Sequence changes in an antibody Fv directed at a Rhizobium response regulator

The target was a response regulator transcription factor from Rhizobium, possibly a single domain of it: MQDTTIHITPREKEVLQLQCEGKTAAEMSTILSLSAHTVRTYQARIKEKAGVYKDTALVAFAFRHGWVE

The starting Fv, numbered sequentially along each chain, was: VH: QVQLQESGPGLVKPSETLSLTCSVSGASISSGGKIWIRQPAGKGLEWIGRFPFRGDTDYNPSLRSRVTMSVDTSKNQFSLKLTSVTAADTAVYYCARLEYIEETGRFSEYWGQGTLVTVSS VL: DIQMTQSPATLSASVGDRVSITCRASQSISKRLAWYQQKPGKAPKLLIYKASTLQSGVPSRFSGSGSGSEFTLTISSLQPDDFAIYYCQQRGISTSTFGQGTKVEIK

Predicted structure:
């Protein structure tokens, strides 16, 4: 099995971190000064890049791969 | 038992490249975060960088222009290179690994014993 | 980047004392804070992560509190094994920073 590096932008990292801390999209929108639409767009991009279909799967993926602490 | 061990030259000449390897036993480096930290004698800890599995490496901004981290999964090792060294880079260098335990939602953190690298002509 | 300031730099105490070490972040870091203990010649040992979660195998006399920009490590009854240097670490989204350390020494 060969794995390639998944590139997450700085803003995507911020969204991912807050999601892994249990923040809602509304909370993330306030913390990051982003619209709810933009937050959801980042979440969708990260899921696509990671090859997962659900937010809970993304959180598990992030912790397992050491993307968040 | 997860164990980490740093290895590399203990003496490096000024302006050259410091190279260190962390060998990991008891766990695969294909998961978790891989970290380098250093500590000059009698001084505090300085975080150098971290790379996740299949993710971009994060570097200490003050070292970013001189630091490269890499992994060799076939040898279960990860490495640090620091270019253009000076006496200020003399320190004990530690490798560490942060592991997420899905069963409990907790983390385990493992450190090597550290290796002294002296930069001197 | 996020600066971490520990106080005090040195703390002199006796066995049995309750001691506290403070760490302040230059901006909010939520609960992304860890505490380490380091003894001479040894690697640091993780005590607490996520500001207040006690690492497995760490004695219950250690506790952490705080959120945002101010954090405290407390040792409820200092033991001989606790004389060491303590560091806080912010575990940021992209970078990490250690405090400068607090030496806890015998009075």

All structures and outcomes reported here were computed predictions rather than measurements.

(1) The first design introduced heavy Gly55Leu + light Ser30Leu + light Ser94Leu. The glycine had only grazed target Thr5, Ile6 and Trp67, and the serines target Glu21 and Lys13, respectively. These changes were expected to strengthen the complex, and the design became the parent sequence. Heavy Leu55 rested against target Ile8, Lys13 and Trp67, and light Leu94 against target Pro10, Lys13 and Glu14, while light Leu30 stayed peripheral. Burial of more nonpolar surface probably helped, although no leucine was tested alone.

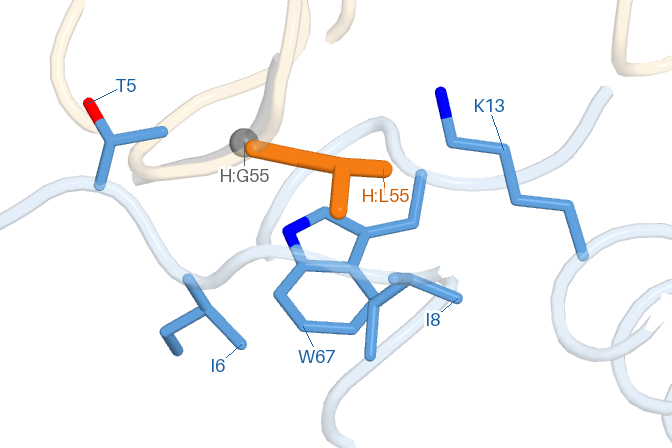
Heavy Gly55Leu, with the old residue gray, the new one orange, and target Thr5, Ile6, Ile8, Lys13 and Trp67 blue. Dashes in these pictures mark polar contacts in a single prediction; the discussion ignores those that don't recur across predictions.

(2) Heavy Arg50Gly + light Arg91Lys + light Leu94Ile followed. Heavy Arg50 had hydrogen-bonded to the backbone of target Gly66 and Trp67, light Arg91 had shared a backbone hydrogen bond with target Gln17, and the leucine had covered target Pro10, Lys13 and Glu14. The predicted hold was far looser than that of the parent sequence. No reliable binding arrangement emerged. Glycine cannot replace arginine's side-chain hydrogen bonds, a plausible cause, though either light change may have contributed.

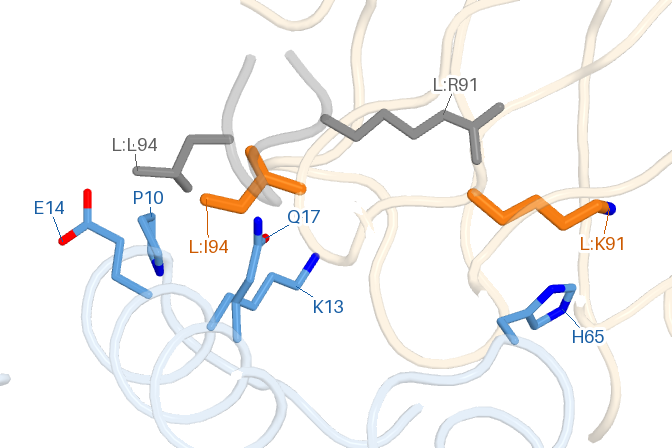
Light Leu94Ile + light Arg91Lys beside target Pro10, Lys13, Glu14, Gln17 and His65.

(3) Heavy Arg54His + heavy Asp56Glu altered CDR-H2. The arginine had lain against target Asp3 and Ile6 and hydrogen-bonded to the Thr4 backbone, while the aspartate had bonded to target His7. There was reason to expect weaker binding. Heavy Glu56 still engaged target His7, but heavy His54 kept only a main-chain bond to target Ile6, suggesting that histidine lacked the necessary reach.

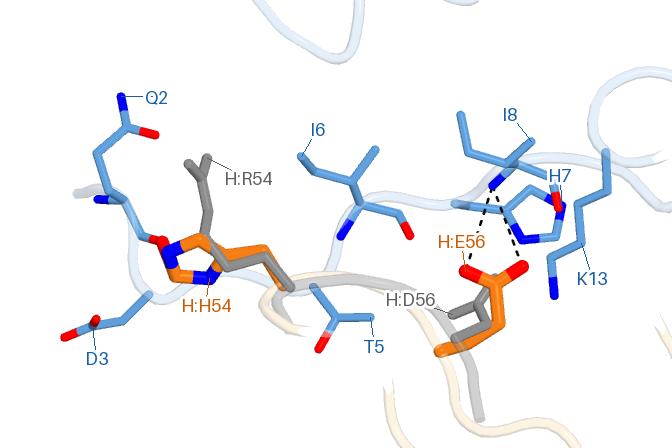
Heavy Arg54His + heavy Asp56Glu among target residues including Asp3, Thr5, Ile6 and His7.

(4) Heavy Ser31Thr + heavy Asp58Leu replaced a serine that brushed target Arg64 and an aspartate salt-bridged to target Lys13. In this mutant, predicted binding was roughly preserved, and the parent sequence was retained. Both new residues made only glancing contact with the same partners. The salt bridge thus appeared dispensable, perhaps because water competed for its charges.

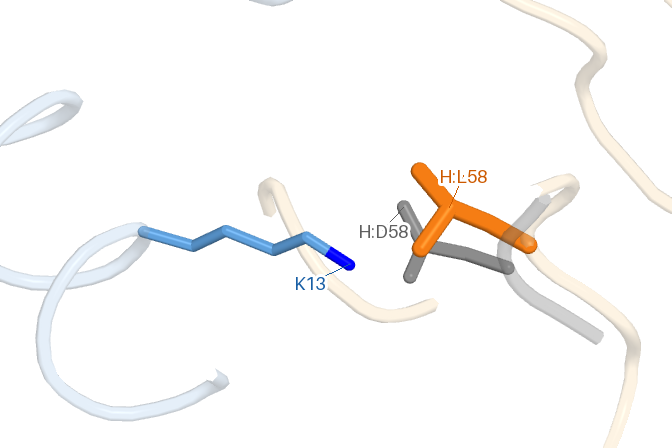
Heavy Asp58Leu next to target Lys13.

(5) Heavy Ser31Gly + heavy Arg54Gln again changed the serine near target Arg64 and the arginine spanning target Asp3, Thr4 and Ile6. Following these changes, the target was predicted to be bound less well than by the parent sequence. Heavy Gly31 remained marginal, and glutamine, like histidine, preserved only the main-chain bond to target Ile6. The repetition suggested that arginine's length, and perhaps its positive charge near target Asp3, mattered.

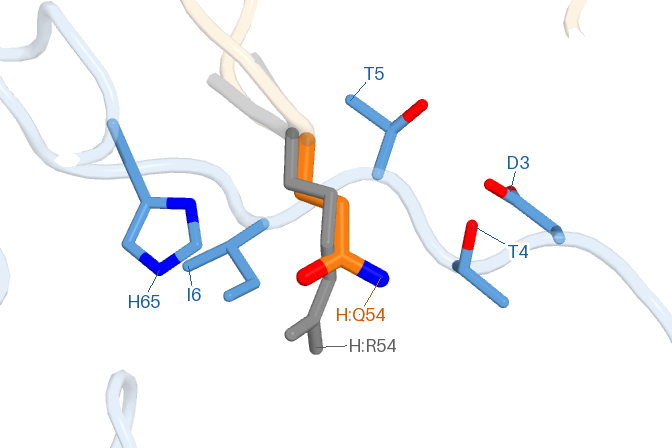
Heavy Arg54Gln with target Asp3, Thr4, Thr5, Ile6 and His65.

(6) The next design combined heavy Gly32Asp + heavy Leu98Pro + light Lys50Arg. The glycine had formed a main-chain hydrogen bond with target Arg64, and the leucine had leaned on target Glu69, which the lysine scarcely reached. The combination was expected to weaken the complex greatly. Although light Arg50 met target Phe63, the glycine's bond and the leucine's packing disappeared, as did the bonds from heavy Arg50 to the target backbone. Aspartate or proline may have distorted the heavy loops.

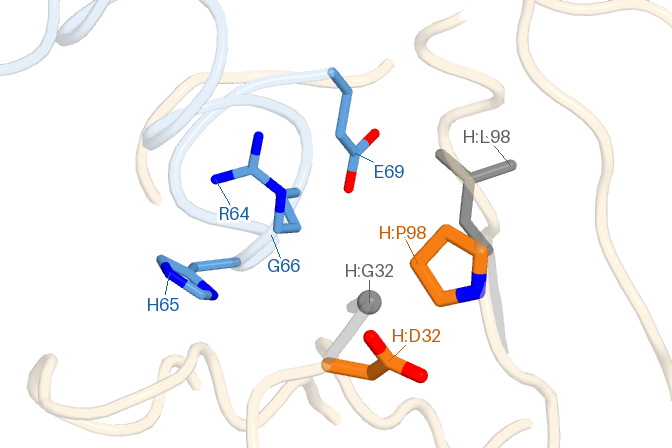
Heavy Gly32Asp + heavy Leu98Pro near target Arg64, His65, Gly66 and Glu69.

(7) Heavy Asp58Gly + heavy Tyr100Asp changed the salt-bridge partner of target Lys13 and the ring lying against target Phe63. This left the modelled hold much looser, with no dependable placement of the Fv. Since heavy Asp58 had been replaceable in design 4, the likelier cause was putting a charge in place of an aromatic ring beside phenylalanine, although glycine could also have slackened CDR-H2.

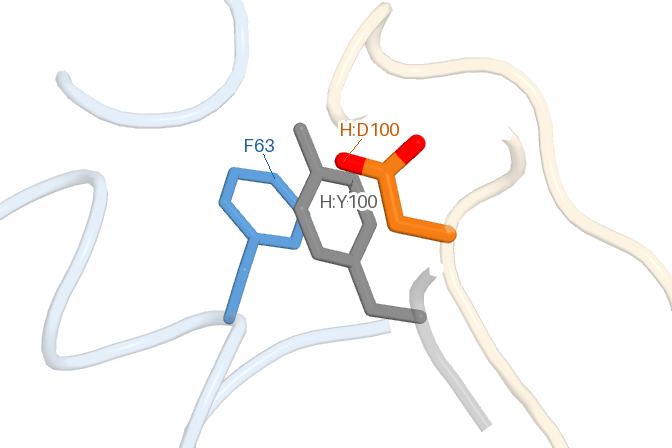
Heavy Tyr100Asp beside target Phe63.

(8) Heavy Gly32His + light Lys50Gly replaced the glycine bonded to the backbone of target Arg64 and the lysine at the fringe of target Glu69. The calculations gave reason to expect weaker binding. Histidine kept the bond and added packing against target Arg64, but heavy Leu55 withdrew from target Lys13, which now lay near the similarly charged heavy Arg50. Extra bulk may have shifted the interface, though the light change could not be excluded.

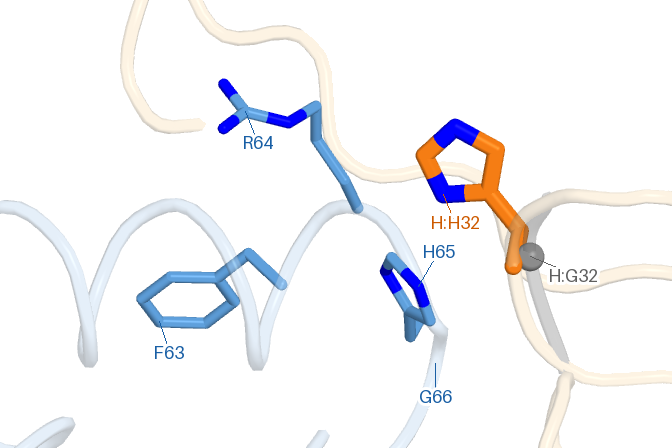
Heavy Gly32His with target Phe63, Arg64, His65 and Gly66.

(9) In heavy Gly33Leu + heavy Pro52Glu + heavy Glu102Gln, the original residues had, respectively, skimmed target Gly66, rested on target Trp67 and formed a salt bridge with target Arg64. The mutant's computed binding was sharply diminished. Its position on the target was uncertain, so crowding by leucine, a charge beside tryptophan and loss of the ion pair all remained possible explanations.

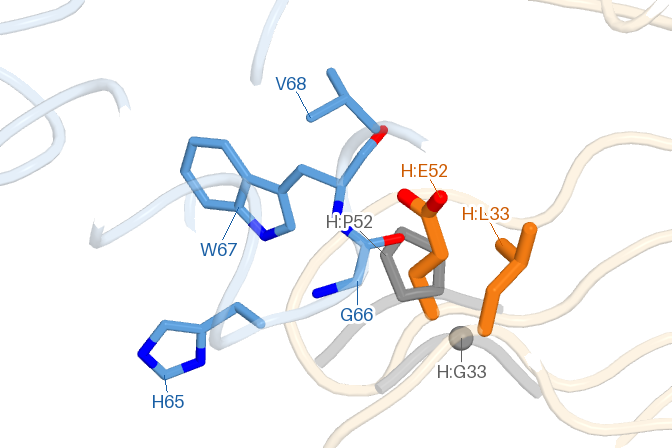
Heavy Pro52Glu + heavy Gly33Leu near target His65, Gly66, Trp67 and Val68.

(10) Heavy Thr57Pro changed a CDR-H2 residue that had no persistent contact with the target. After this change, the target was predicted to be bound better, and the design became the parent sequence. Proline likewise stayed clear of the target, and heavy Asp56 lost its packing against target His7, so contacts did not explain the gain. Proline restricts backbone rotation and may have steadied the loop in its binding shape.

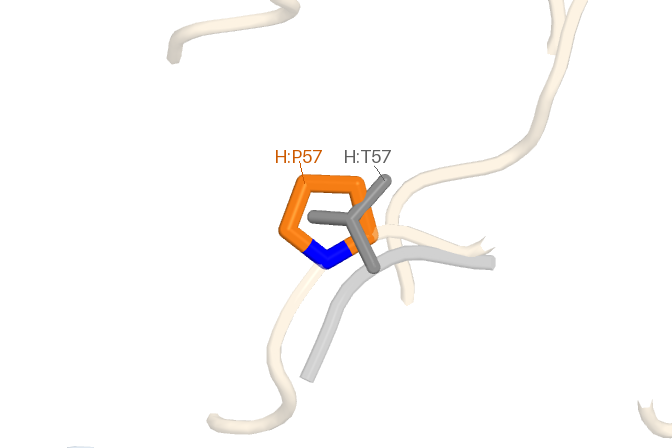
Heavy Thr57Pro, with no target residue near enough to be drawn.

(11) Heavy Leu55Val + light Arg32Met altered the leucine set against target Ile8, Lys13 and Trp67, and an arginine that touched target Gln17 and paired with Glu21. The changes were expected to weaken the complex severely. Valine no longer reached target Lys13, and methionine retained only the contact with target Gln17. Reduced packing and the missing salt bridge may both have been costly.

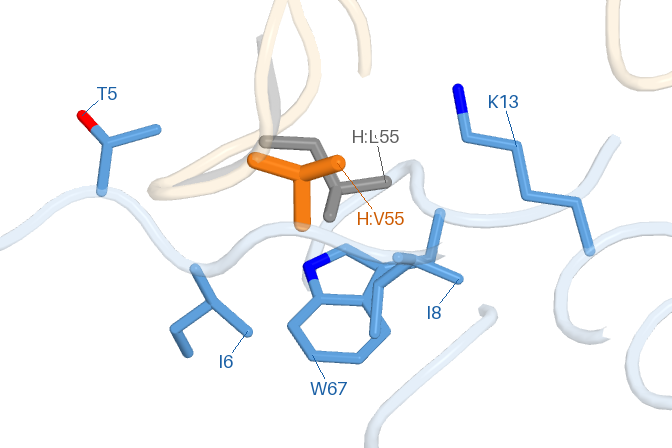
Heavy Leu55Val among target Thr5, Ile6, Ile8, Lys13 and Trp67.

(12) Heavy Ile35Asn + heavy Glu102Asp exchanged an isoleucine bordering target Glu69 and the glutamate paired with target Arg64. The predicted hold was looser than in the parent sequence. Asparagine remained peripheral, whereas aspartate made no lasting target contact, and heavy Phe107 parted from target Phe63. Being one methylene shorter, aspartate apparently could not span the gap to the arginine.

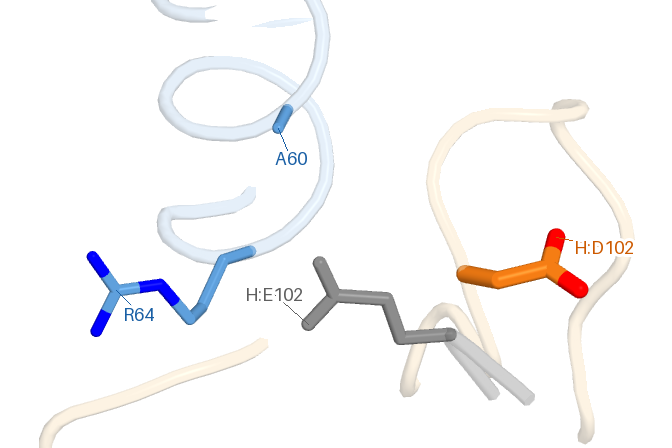
Heavy Glu102Asp with target Ala60 and Arg64.

(13) Heavy Ser108Phe enlarged a CDR-H3 residue that had not steadily touched the target. There was reason to expect neither stronger nor weaker binding, and the change was not carried forward. The ring found no target partner either, which probably explained its neutrality.

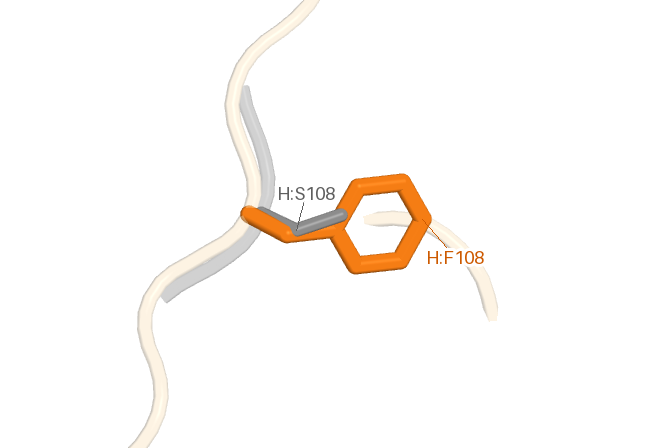
Heavy Ser108Phe, without any target residue in drawing range.

(14) Heavy Gly33Ala + heavy Leu98Val modified the glycine skirting target Gly66 and the leucine against target Glu69. This mutant showed enhanced predicted binding and became the parent sequence. Alanine lightly touched both target residues, valine maintained the leucine's contact, and heavy Arg50 gained packing against target Glu69. The small adjustments in volume may have seated that glutamate better, but their separate effects were unresolved.

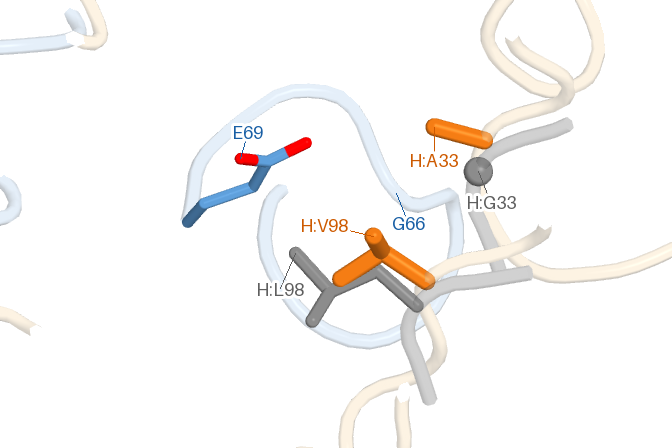
Heavy Leu98Val + heavy Gly33Ala beside target Gly66 and Glu69.

(15) Heavy Leu55Gly + heavy Val98Leu restored two starting residues, replacing the leucine on target Ile8, Lys13 and Trp67 and the valine on target Glu69. Following these reversions, the target was expected to be bound worse than by the parent sequence. Heavy Leu98 still met target Glu69, but glycine left the Trp67 patch of the target thinly covered. This supported a role for heavy Leu55 without isolating it.

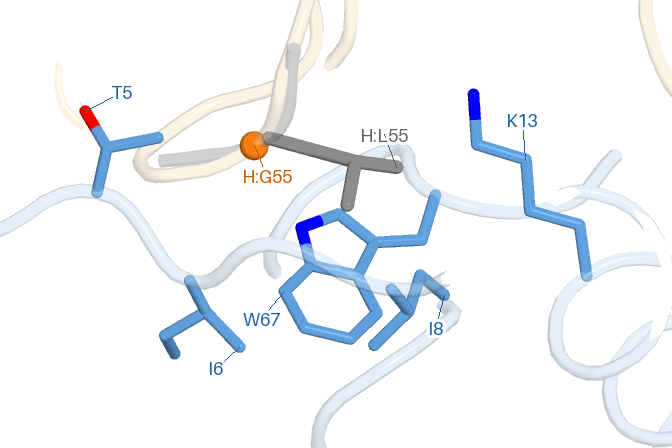
Heavy Leu55Gly with target Thr5, Ile6, Ile8, Lys13 and Trp67.

(16) Heavy Arg50Pro + heavy Arg54Asn + light Gly92Leu came next. The first arginine had engaged target Gly66, Trp67 and Glu69, the second target Asp3, Thr4, Ile6 and His65, and the glycine had just reached target Gln17. The computed hold was far looser. No trustworthy complex was obtained; loss of both arginines' side-chain bonds was a likely reason, though strain from proline or leucine was also possible.

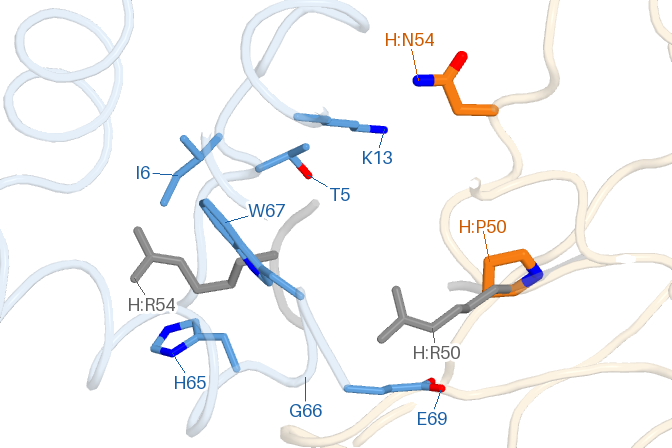
Heavy Arg54Asn + heavy Arg50Pro, laid onto the pose of the parent sequence, with target residues including Ile6, His65, Gly66, Trp67 and Glu69.

Design 14 was the best overall and was predicted to bind far better than the starting Fv. It carried heavy Gly33Ala + Gly55Leu + Thr57Pro + Leu98Val and light Ser30Leu + Ser94Leu.

Its sequence was: VH: QVQLQESGPGLVKPSETLSLTCSVSGASISSGAKIWIRQPAGKGLEWIGRFPFRLDPDYNPSLRSRVTMSVDTSKNQFSLKLTSVTAADTAVYYCARVEYIEETGRFSEYWGQGTLVTVSS VL: DIQMTQSPATLSASVGDRVSITCRASQSILKRLAWYQQKPGKAPKLLIYKASTLQSGVPSRFSGSGSGSEFTLTISSLQPDDFAIYYCQQRGILTSTFGQGTKVEIK

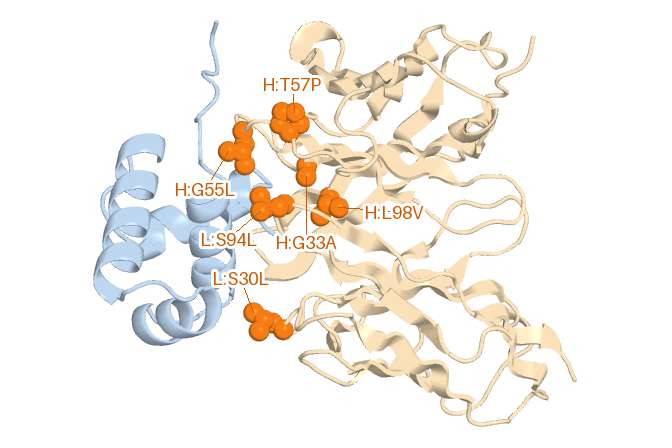
The final complex, with the target pale blue, the binder pale orange and side chains differing from the start as orange spheres.

Taken together, the predictions favored nonpolar side chains at three sites: heavy Pro52 and Leu55 around target Trp67, light Ile93 and Leu94 along the target helix from Pro10 to Gln17, and the aromatic heavy Tyr100 and Phe107 on target Phe63. Around these they favored long charged residues, with heavy Arg50 and light Arg91 at target Glu69, heavy Arg54 along the target's N-terminal segment, light Arg32 at target Glu21, and heavy Glu102 at target Arg64. Proline suited heavy position 57, and alanine with valine suited heavy positions 33 and 98, whereas heavy positions 58 and 108 tolerated leucine and phenylalanine, respectively.

The predictions disfavored designs that shortened or neutralized the long charged residues, trimmed heavy Leu55, placed acids against target Phe63 or Trp67, or enlarged heavy Gly32. Most of these preferences were inferred from combined changes; only heavy Thr57Pro improved predicted binding when tested alone.